# Editing an antibody Fv against a Nocardia DUF5753 protein

The target was a DUF5753 domain-containing protein from Nocardia, possibly just one domain of it. Its site consisted mostly of strands and loops, mixing hydrophobic and charged side chains.

Target sequence: MIGIQSTSLGDESARWFMRDTGTVHLLSVRCGAKVTTLPSQPQLEEYRELSAPLRAEIRRRVDNAVRPAHTTPAS

Starting Fv: VH: EVKLDETGGGLVQPGRPMKLSCVASGFDFSDYAMNWVRQSPEKGLEWVAQINFEVVDYETYYSDSVKGRFTISRDDSKSSVYLQMNNLRAEDMGIYYCTSSDGGFNYWGQGTLVTVSA VL: DVVMTQTPLSLPVSLGDQASISCRSSQSLVFGNGDNLLHWYLQKPGQSPKLLIYKASNRYSGVPDRFSGSGSGTDFTLKISRVEAEDLGVYFCSQNKQFPITFGGGTKLEIK

Backbone model:
């Protein structure tokens, strides 16, 4: 379970959390000055209005937060 | 079996306060947002307030008609949600339901009647 | 605010008839990959509302298959294929795409 997090990419951002089941849910999204609050708390992948780059960045941060670190990355 | 039991309604004079309580059982209360929804003949069903759960820092939202006058709160150790209503008005009269929130209002209590004498 | 408008306000039927109830929203309720955040509730006489249909077309647990929901965007329909006495009451639509969460004014299904 991960409490409220904020992730930004350019002038876009989102607030999200993770349930004990591992599902990631959106609370609100921002594009520039406009904030949209999401009463349904959709799963990250259900909210297709979220830009693809921001969705990928959130997924990356979730994956990093719940996985053991690797000591020897390729390259 | 899921149960939501509202209490605290009754007759109140305009301008006076009242506090509603709702006790939940039969589900993992601490994992759900909780709401108050009221019903009157004039306005039908009207969402009043929502309180989120601990993972979402118990964030609260209010309809404009009650903002600044009503406060929603919860006590997860008692599986209870509360609505503190201050400065009650005639338009606040109705049956108040507590509801759980997971995509829609999937559990409803039986309601408690609030009567505001004008 | 998203305004939810239901028609008709009253729908008199005979038992066994098909019934059809309309709900319109002032804004699109389309969400994500085509889901619509429109829900239907039934309030039987003397009872609290109960969830009937969620996300426009999905029957909630224990709801008979004579109930069906359809529609997308701003126009939604609830149909009852063969009305039974236990179906009588007031039907409400609701949206939770955005705050404030809003309800339609209700449609009373009653016997002619």
């Amino acid at each position: 379970m991960i409490g409220i997090q904020s992730t930004s990419l350019g002038d876009e951002s989102a607030r999200w959390f993770m349930r004990d089941t591992g599902t990631v849910h959106l609370l609100s999204v921002r594009c520039g000055a406009k904030v949209t609050t999401l009463p349904s708390q959709p799963q990250l992948e259900e909210y297709r209005e979220l830009s693809a780059p921001l969705r990928a960045e959130i997924r990356r941060r979730v994956d990093n937060a719940v996985r053991p670190a690797h000591t020897t990355p390729a390259s | 079996e899921v149960k939501l039991d509202e209490t605290g309604g009754g007759l109140v004079q305009p301008g006076r306060p009242m506090k509603l309580s709702c006790v939940a059982s039969g589900f993992d209360f601490s994992d759900y947002a909780m709401n108050w929804v009221r019903q009157s003949p004039e306005k039908g069903l009207e969402w009043v307030a929502q309180i989120n759960f601990e993972v979402v820092d118990y964030e609260t939202y209010y309809s404009d008609s009650v903002k600044g006058r009503f406060t929603i709160s919860r006590d997860d150790s008692k599986s209870s949600v509360y609505l503190q209503m201050n400065n009650l008005r005639a338009e606040d009269m109705g049956i108040y339901y507590c509801t759980s929130s997971d995509g829609g209002f999937n559990y409803w209590g039986q309601g408690t009647l609030v009567t505001v004498s004008a | 605010d998203v305004v939810m408008t239901q028609t008709p306000l009253s729908l008199p039927v005979s038992l066994g008839d098909q019934a059809s109830i309309s709900c319109r929203s002032s804004q699109s309720l389309v969400f994500g990959n085509g889901d619509n955040l429109l829900h239907w509730y039934l309030q039987k006489p003397g009872q609290s509302p109960k969830l009937l249909i969620y996300k426009a077309s999905n029957r909630y647990s224990g709801v008979p298959d004579r109930f069906s929901g359809s529609g997308s965007g701003t126009d939604f329909t609830l149909k009852i294929s063969r009305v039974e006495a236990e179906d009588l009451g007031v039907y409400f639509c609701s949206q939770n795409k955005q705050f404030p969460i809003t309800f339609g004014g209700g449609t009373k299904l009653e016997i002619k």

Residues are numbered sequentially along each chain. At the start, heavy-chain CDR-H2 lay against target I4, F17 and L27 and formed a salt bridge with R15, while the light-chain loops covered target T37, P39, P42 and E46 through R48. All structures and binding effects here were computed, and none is an experimental observation.

Variant 1. Introducing light-chain N96K was predicted to leave binding intact. In CDR-L3, the asparagine had only grazed target P39 and S40, whereas lysine rested on P39 and made a backbone hydrogen bond to S40. The extra contacts brought no clear benefit, so the start remained the running best.

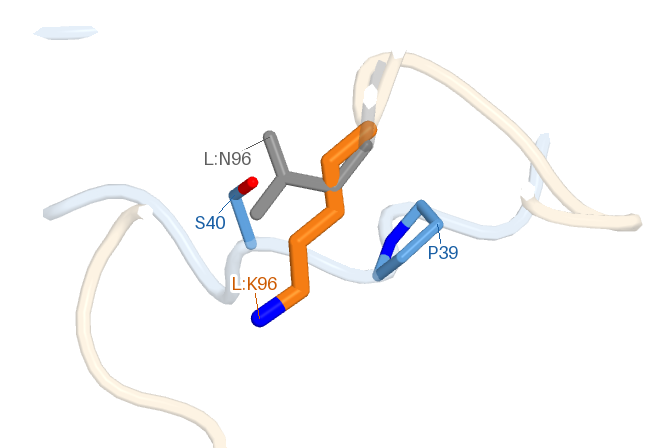
Light-chain N96K beside target P39 and S40, with the old side chain gray, the new one orange and target residues blue. These views use one predicted model apiece and draw its polar contacts as dashes; the description keeps to bonds found in a majority of the models.

Variant 2. Under heavy-chain D31T with light-chain N33D, predicted binding was worse. Heavy-chain D31 had made a backbone hydrogen bond to target R19, and light-chain N33 had leaned on target R48. The variant could not be placed reliably, leaving the cause uncertain, and both edits were dropped.

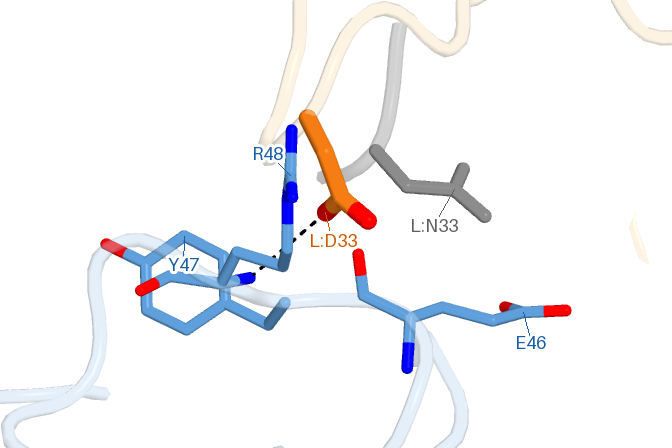
Light-chain N33D with target E46, Y47 and R48.

Variant 3. Heavy-chain V56R was expected to weaken binding greatly and was discarded. This CDR-H2 valine had nestled against target I4, F17 and L27. No trustworthy structure emerged for arginine, but a long, charged side chain probably suited that hydrophobic patch poorly.

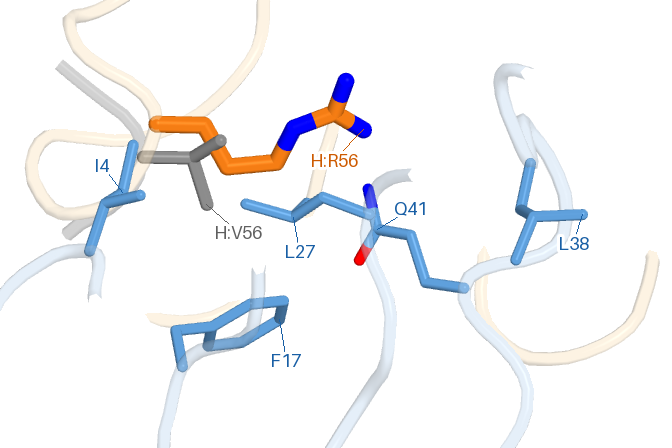
Heavy-chain V56R with target I4, F17 and L27.

Variant 4. Introducing heavy-chain F53I left modelled binding about level, and the edit was not kept. The CDR-H2 ring had rested on target F17, while isoleucine merely brushed R19. Light-chain K55 also lost its salt bridge to target E46. The contacts did not explain why these losses were tolerated.

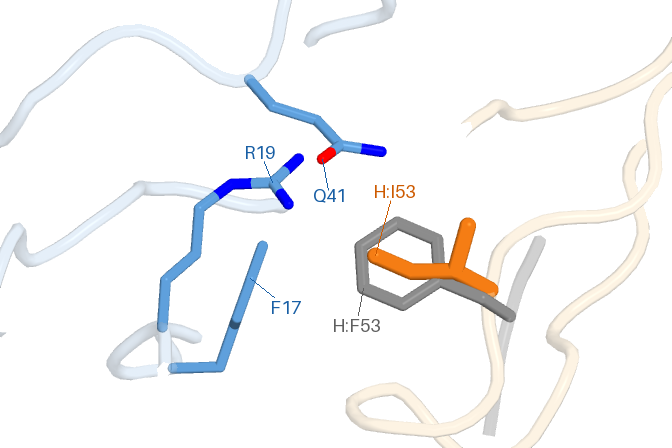
Heavy-chain F53I near target F17, R19 and Q41.

Variant 5. Under light-chain K97Y, computed binding was essentially unaffected, and the running best stood. The CDR-L3 lysine had skimmed target T37 and P39, and tyrosine made similarly faint contact with L38, P39 and E49.

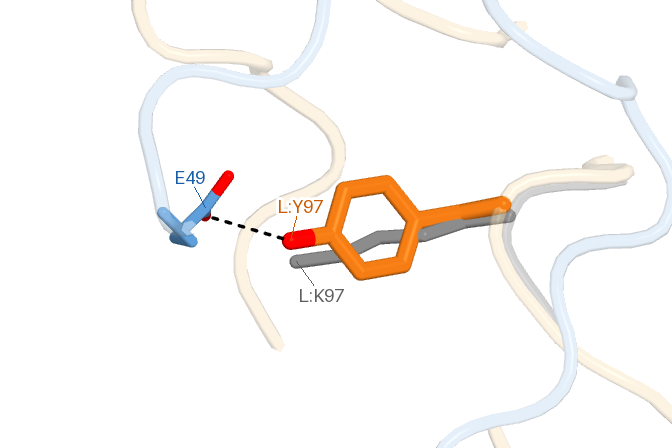
Light-chain K97Y beside target E49.

Variant 6. Light-chain L37V/K97R was expected to improve binding and became the running best. Valine in CDR-L1, like leucine before it, hardly reached target S40. Arginine, however, replaced the lysine's glancing contacts with a salt bridge to target E49. That charge pairing plausibly helped, although neither edit was tested alone.

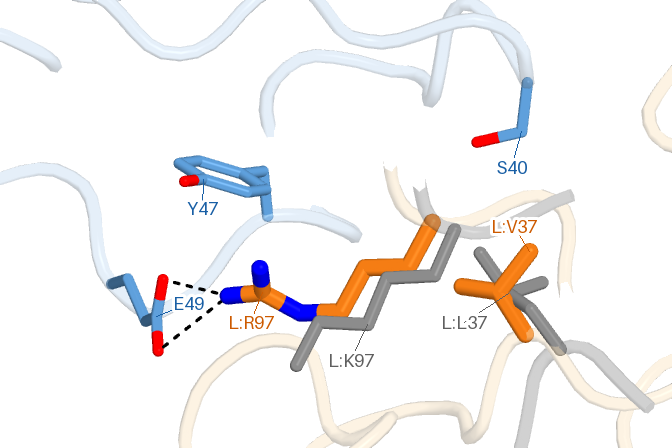
Light-chain L37V/K97R with target S40, Y47 and E49.

Variant 7. Introducing heavy-chain F53V was predicted to lower binding sharply, so phenylalanine stayed. Valine gave up target F17 and found no stable partner. The heavy-chain D31 bond to target R19 and the light-chain K55 bridge to target E46 also disappeared. Since isoleucine had been tolerated, albeit in the starting design, valine may simply have been too small.

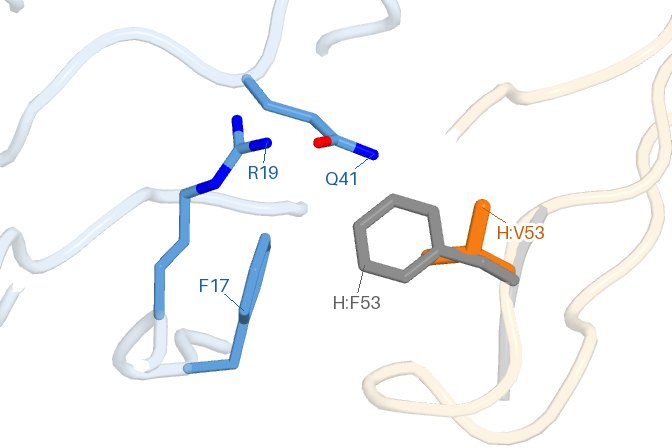
Heavy-chain F53V near target F17, R19 and Q41.

Variant 8. Under light-chain Q98W, modelled binding was better, and the edit joined the running best. The CDR-L3 glutamine had grazed target P39, and tryptophan only grazed T36 and P39, so the contacts offered little explanation.

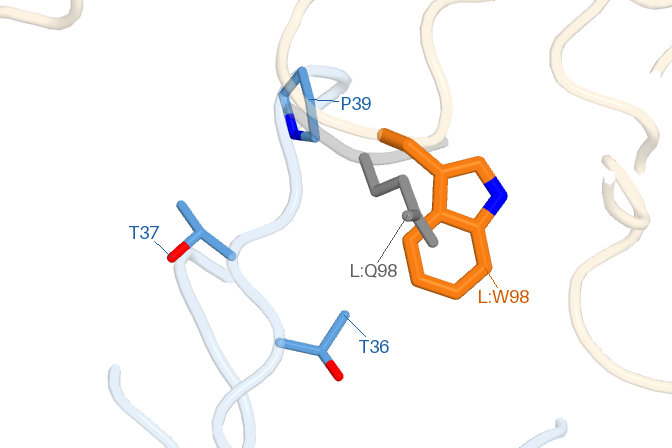
Light-chain Q98W with target T36, T37 and P39.

Variant 9. Light-chain F31L was expected to weaken binding and was set aside. Both side chains at this CDR-L1 position lay against target P42 and Y47. With those partners unchanged, the difference may have been fit, since a flat aromatic ring stacks well against proline and tyrosine.

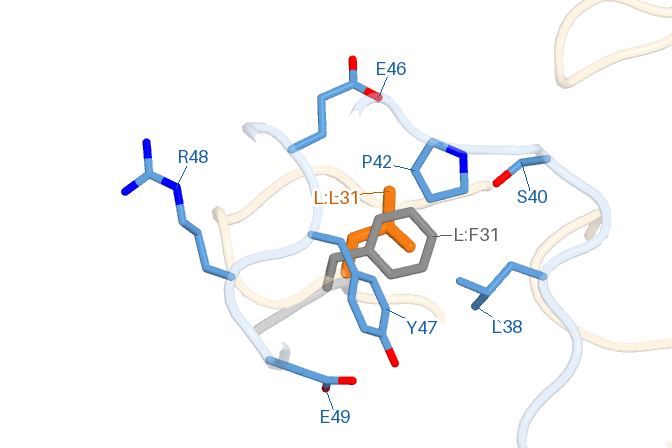
Light-chain F31L among target residues including P42 and Y47.

Variant 10. Introducing heavy-chain E59Y with light-chain N33R/N96L lowered predicted binding greatly, and none was kept. Tyrosine traded the salt bridge to target R15 for a hydrogen bond and packing against I4 and R15. Light-chain position 33 still brushed target R48, and 96 kept a main-chain hydrogen bond with target S40. Losing the charge pair or bringing two arginines together could have hurt, but the effects were not separated.

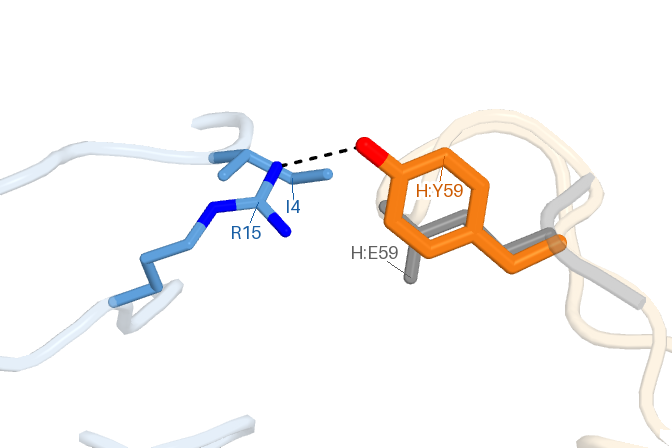
Heavy-chain E59Y beside target I4 and R15.

Variant 11. Under light-chain G32L/F99V, computed binding was far worse, and the pair was dropped. The CDR-L1 glycine had skirted target R48 and E49, and the CDR-L3 phenylalanine had covered target T37 and P39. Crowding at the glycine or loss of the ring was a possible cause, but there was no dependable structure to check.

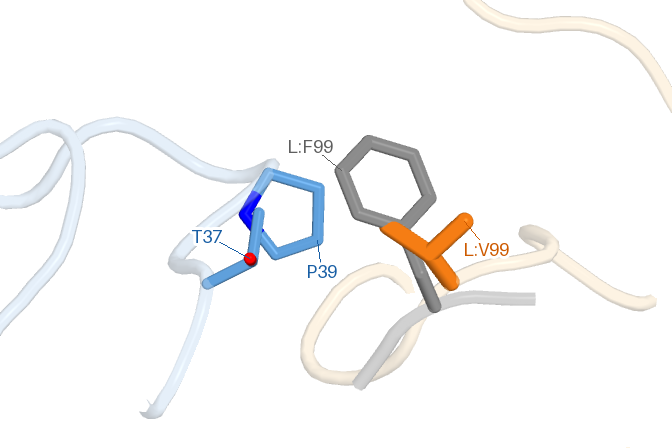
Light-chain F99V with target T37 and P39.

Variant 12. Light-chain V37Q was expected to improve binding and was carried forward. Where valine had scarcely reached target S40, glutamine pressed against it and formed a hydrogen bond, and light-chain N96 also settled against that serine. The amide apparently offered a polar partner that neither leucine nor valine could.

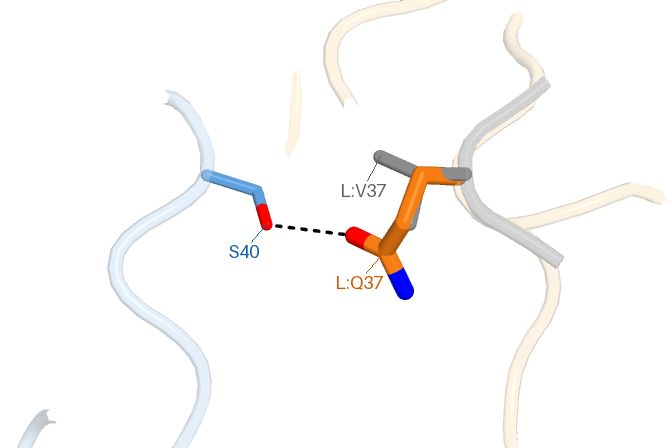
Light-chain V37Q beside target S40.

Variant 13. Introducing heavy-chain D57N with light-chain F99I was predicted to lower binding, leaving the running best unchanged. Asparagine loosened the aspartate's contact with target I4, while isoleucine held target T37 but lost P39. Either loss of packing could have been responsible.

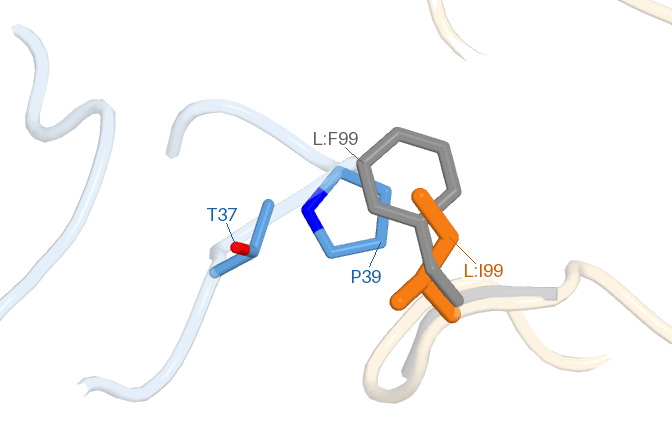
Light-chain F99I with target T37 and P39.

Variant 14. Under heavy-chain A33Q/V55K with light-chain V30Q, modelled binding was better, and all three entered the running best. The CDR-H1 alanine had lacked a steady partner, whereas glutamine hydrogen-bonded to the backbone of target P39 and lay against Q41. Lysine kept the valine's contact with target F17 and exchanged M1 for a salt bridge to D20. Light-chain position 30 still only grazed target E49. This variant alone could not apportion the gain.

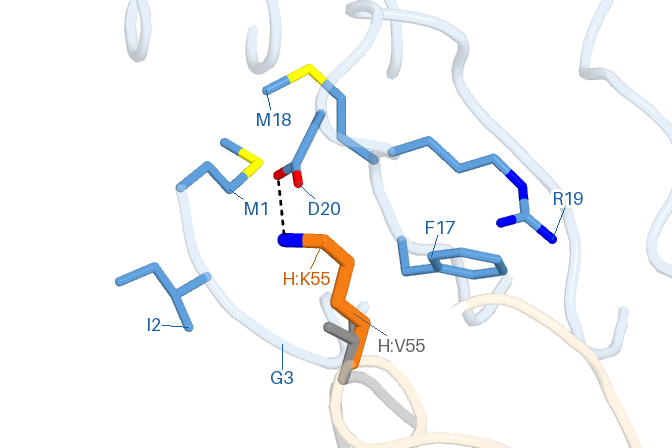
Heavy-chain V55K near target M1, F17 and D20.

Variant 15. Heavy-chain N52E with light-chain F99Q was expected to weaken binding severely and was rejected. Glutamate preserved the hydrogen bond to target Q41, and glutamine still covered target T37 and P39. However, heavy-chain Q33 switched its hydrogen bond from target P39 to Q41, and heavy-chain K55 left target F17. The added charge, the missing ring or these rearrangements might have mattered.

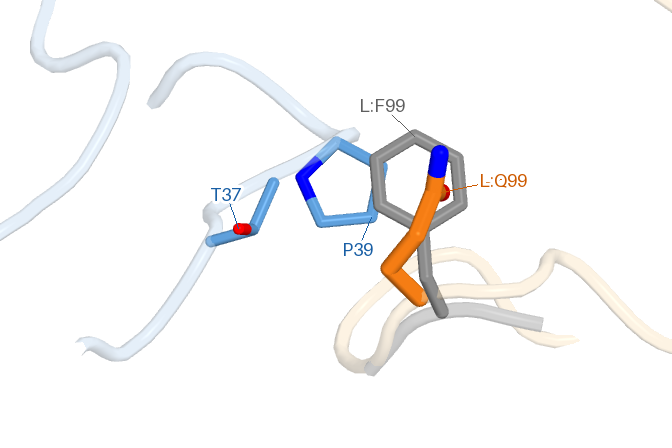
Light-chain F99Q with target T37 and P39.

Variant 16. Introducing heavy-chain K55V left predicted binding intact, and lysine was retained. The restored valine lost the bridge to target D20 but lay against M1 and F17, while heavy-chain F53 and V56 gained packing on target R19 and I4, respectively. The bridge thus seemed dispensable, suggesting that variant 14 owed its gain to one or both glutamines.

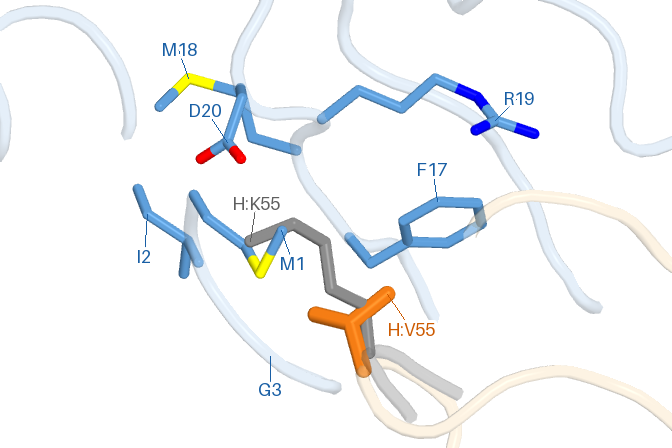
Heavy-chain K55V near target M1, F17 and D20.

Variant 17. Under light-chain I101L, computed binding was about the same, so isoleucine stayed. Both isomers rested on target P39 from CDR-L3, and the change in branching apparently mattered little.

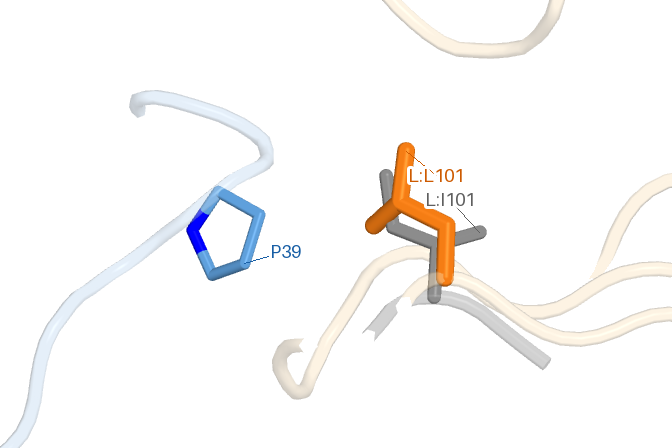
Light-chain I101L beside target P39.

Variant 18. Light-chain N96H was expected to leave binding much as it was and was not adopted. Asparagine had sat against target S40, while histidine only skimmed P39 and S40. Together with the earlier lysine, this suggested a fairly tolerant position.

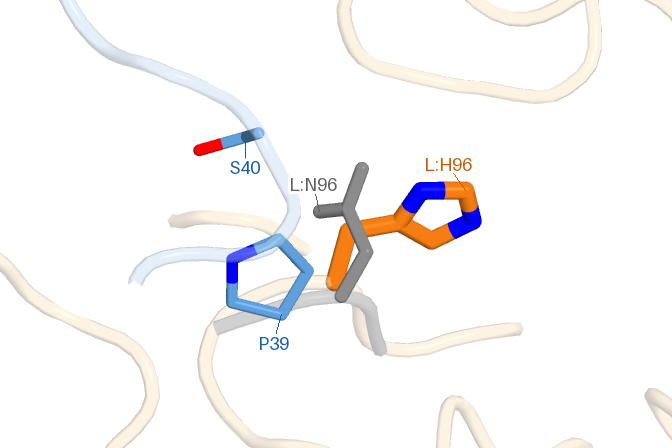
Light-chain N96H with target P39 and S40.

The overall best was variant 14, carrying heavy-chain A33Q/V55K and light-chain V30Q/L37Q/K97R/Q98W. It was predicted to bind far better than the start, with a confidently modelled interface.

Final Fv: VH: EVKLDETGGGLVQPGRPMKLSCVASGFDFSDYQMNWVRQSPEKGLEWVAQINFEKVDYETYYSDSVKGRFTISRDDSKSSVYLQMNNLRAEDMGIYYCTSSDGGFNYWGQGTLVTVSA VL: DVVMTQTPLSLPVSLGDQASISCRSSQSLQFGNGDNQLHWYLQKPGQSPKLLIYKASNRYSGVPDRFSGSGSGTDFTLKISRVEAEDLGVYFCSQNRWFPITFGGGTKLEIK

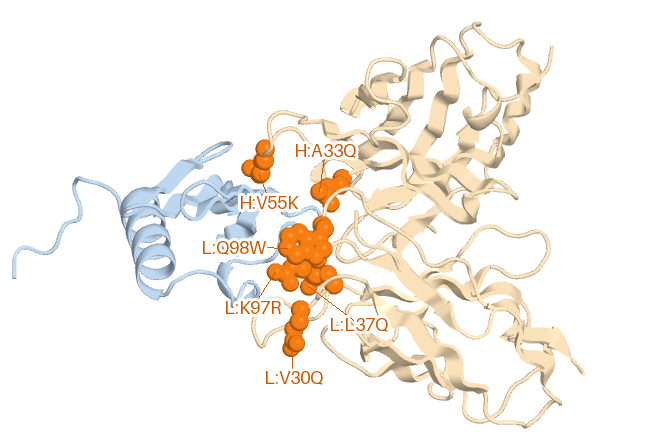
The whole final complex, with the target pale blue, the binder pale orange and side chains that differ from the start as orange spheres.

On the heavy-chain side, the predictions favored hydrophobic residues facing the target's F17 and L27 patch: valine at 56 and something larger than valine at 53, with either lysine or valine at 55. The best design surrounded these with polar partners, heavy-chain Q33 and N52 for the target's P39 backbone and Q41, and heavy-chain E59 for target R15, though none of those three was tested alone.

On the light-chain side, they favored an aromatic ring at 31 against target P42 and Y47, a hydrogen-bonding glutamine at 37 for target S40, and tryptophan at 98. Combined edits also pointed to arginine at 97 opposite target E49 and phenylalanine at 99 over target T37 and P39. The predictions argued against arginine at heavy-chain 56, valine at heavy-chain 53 and leucine at light-chain 31, and, less certainly, against replacing light-chain F99 or N33.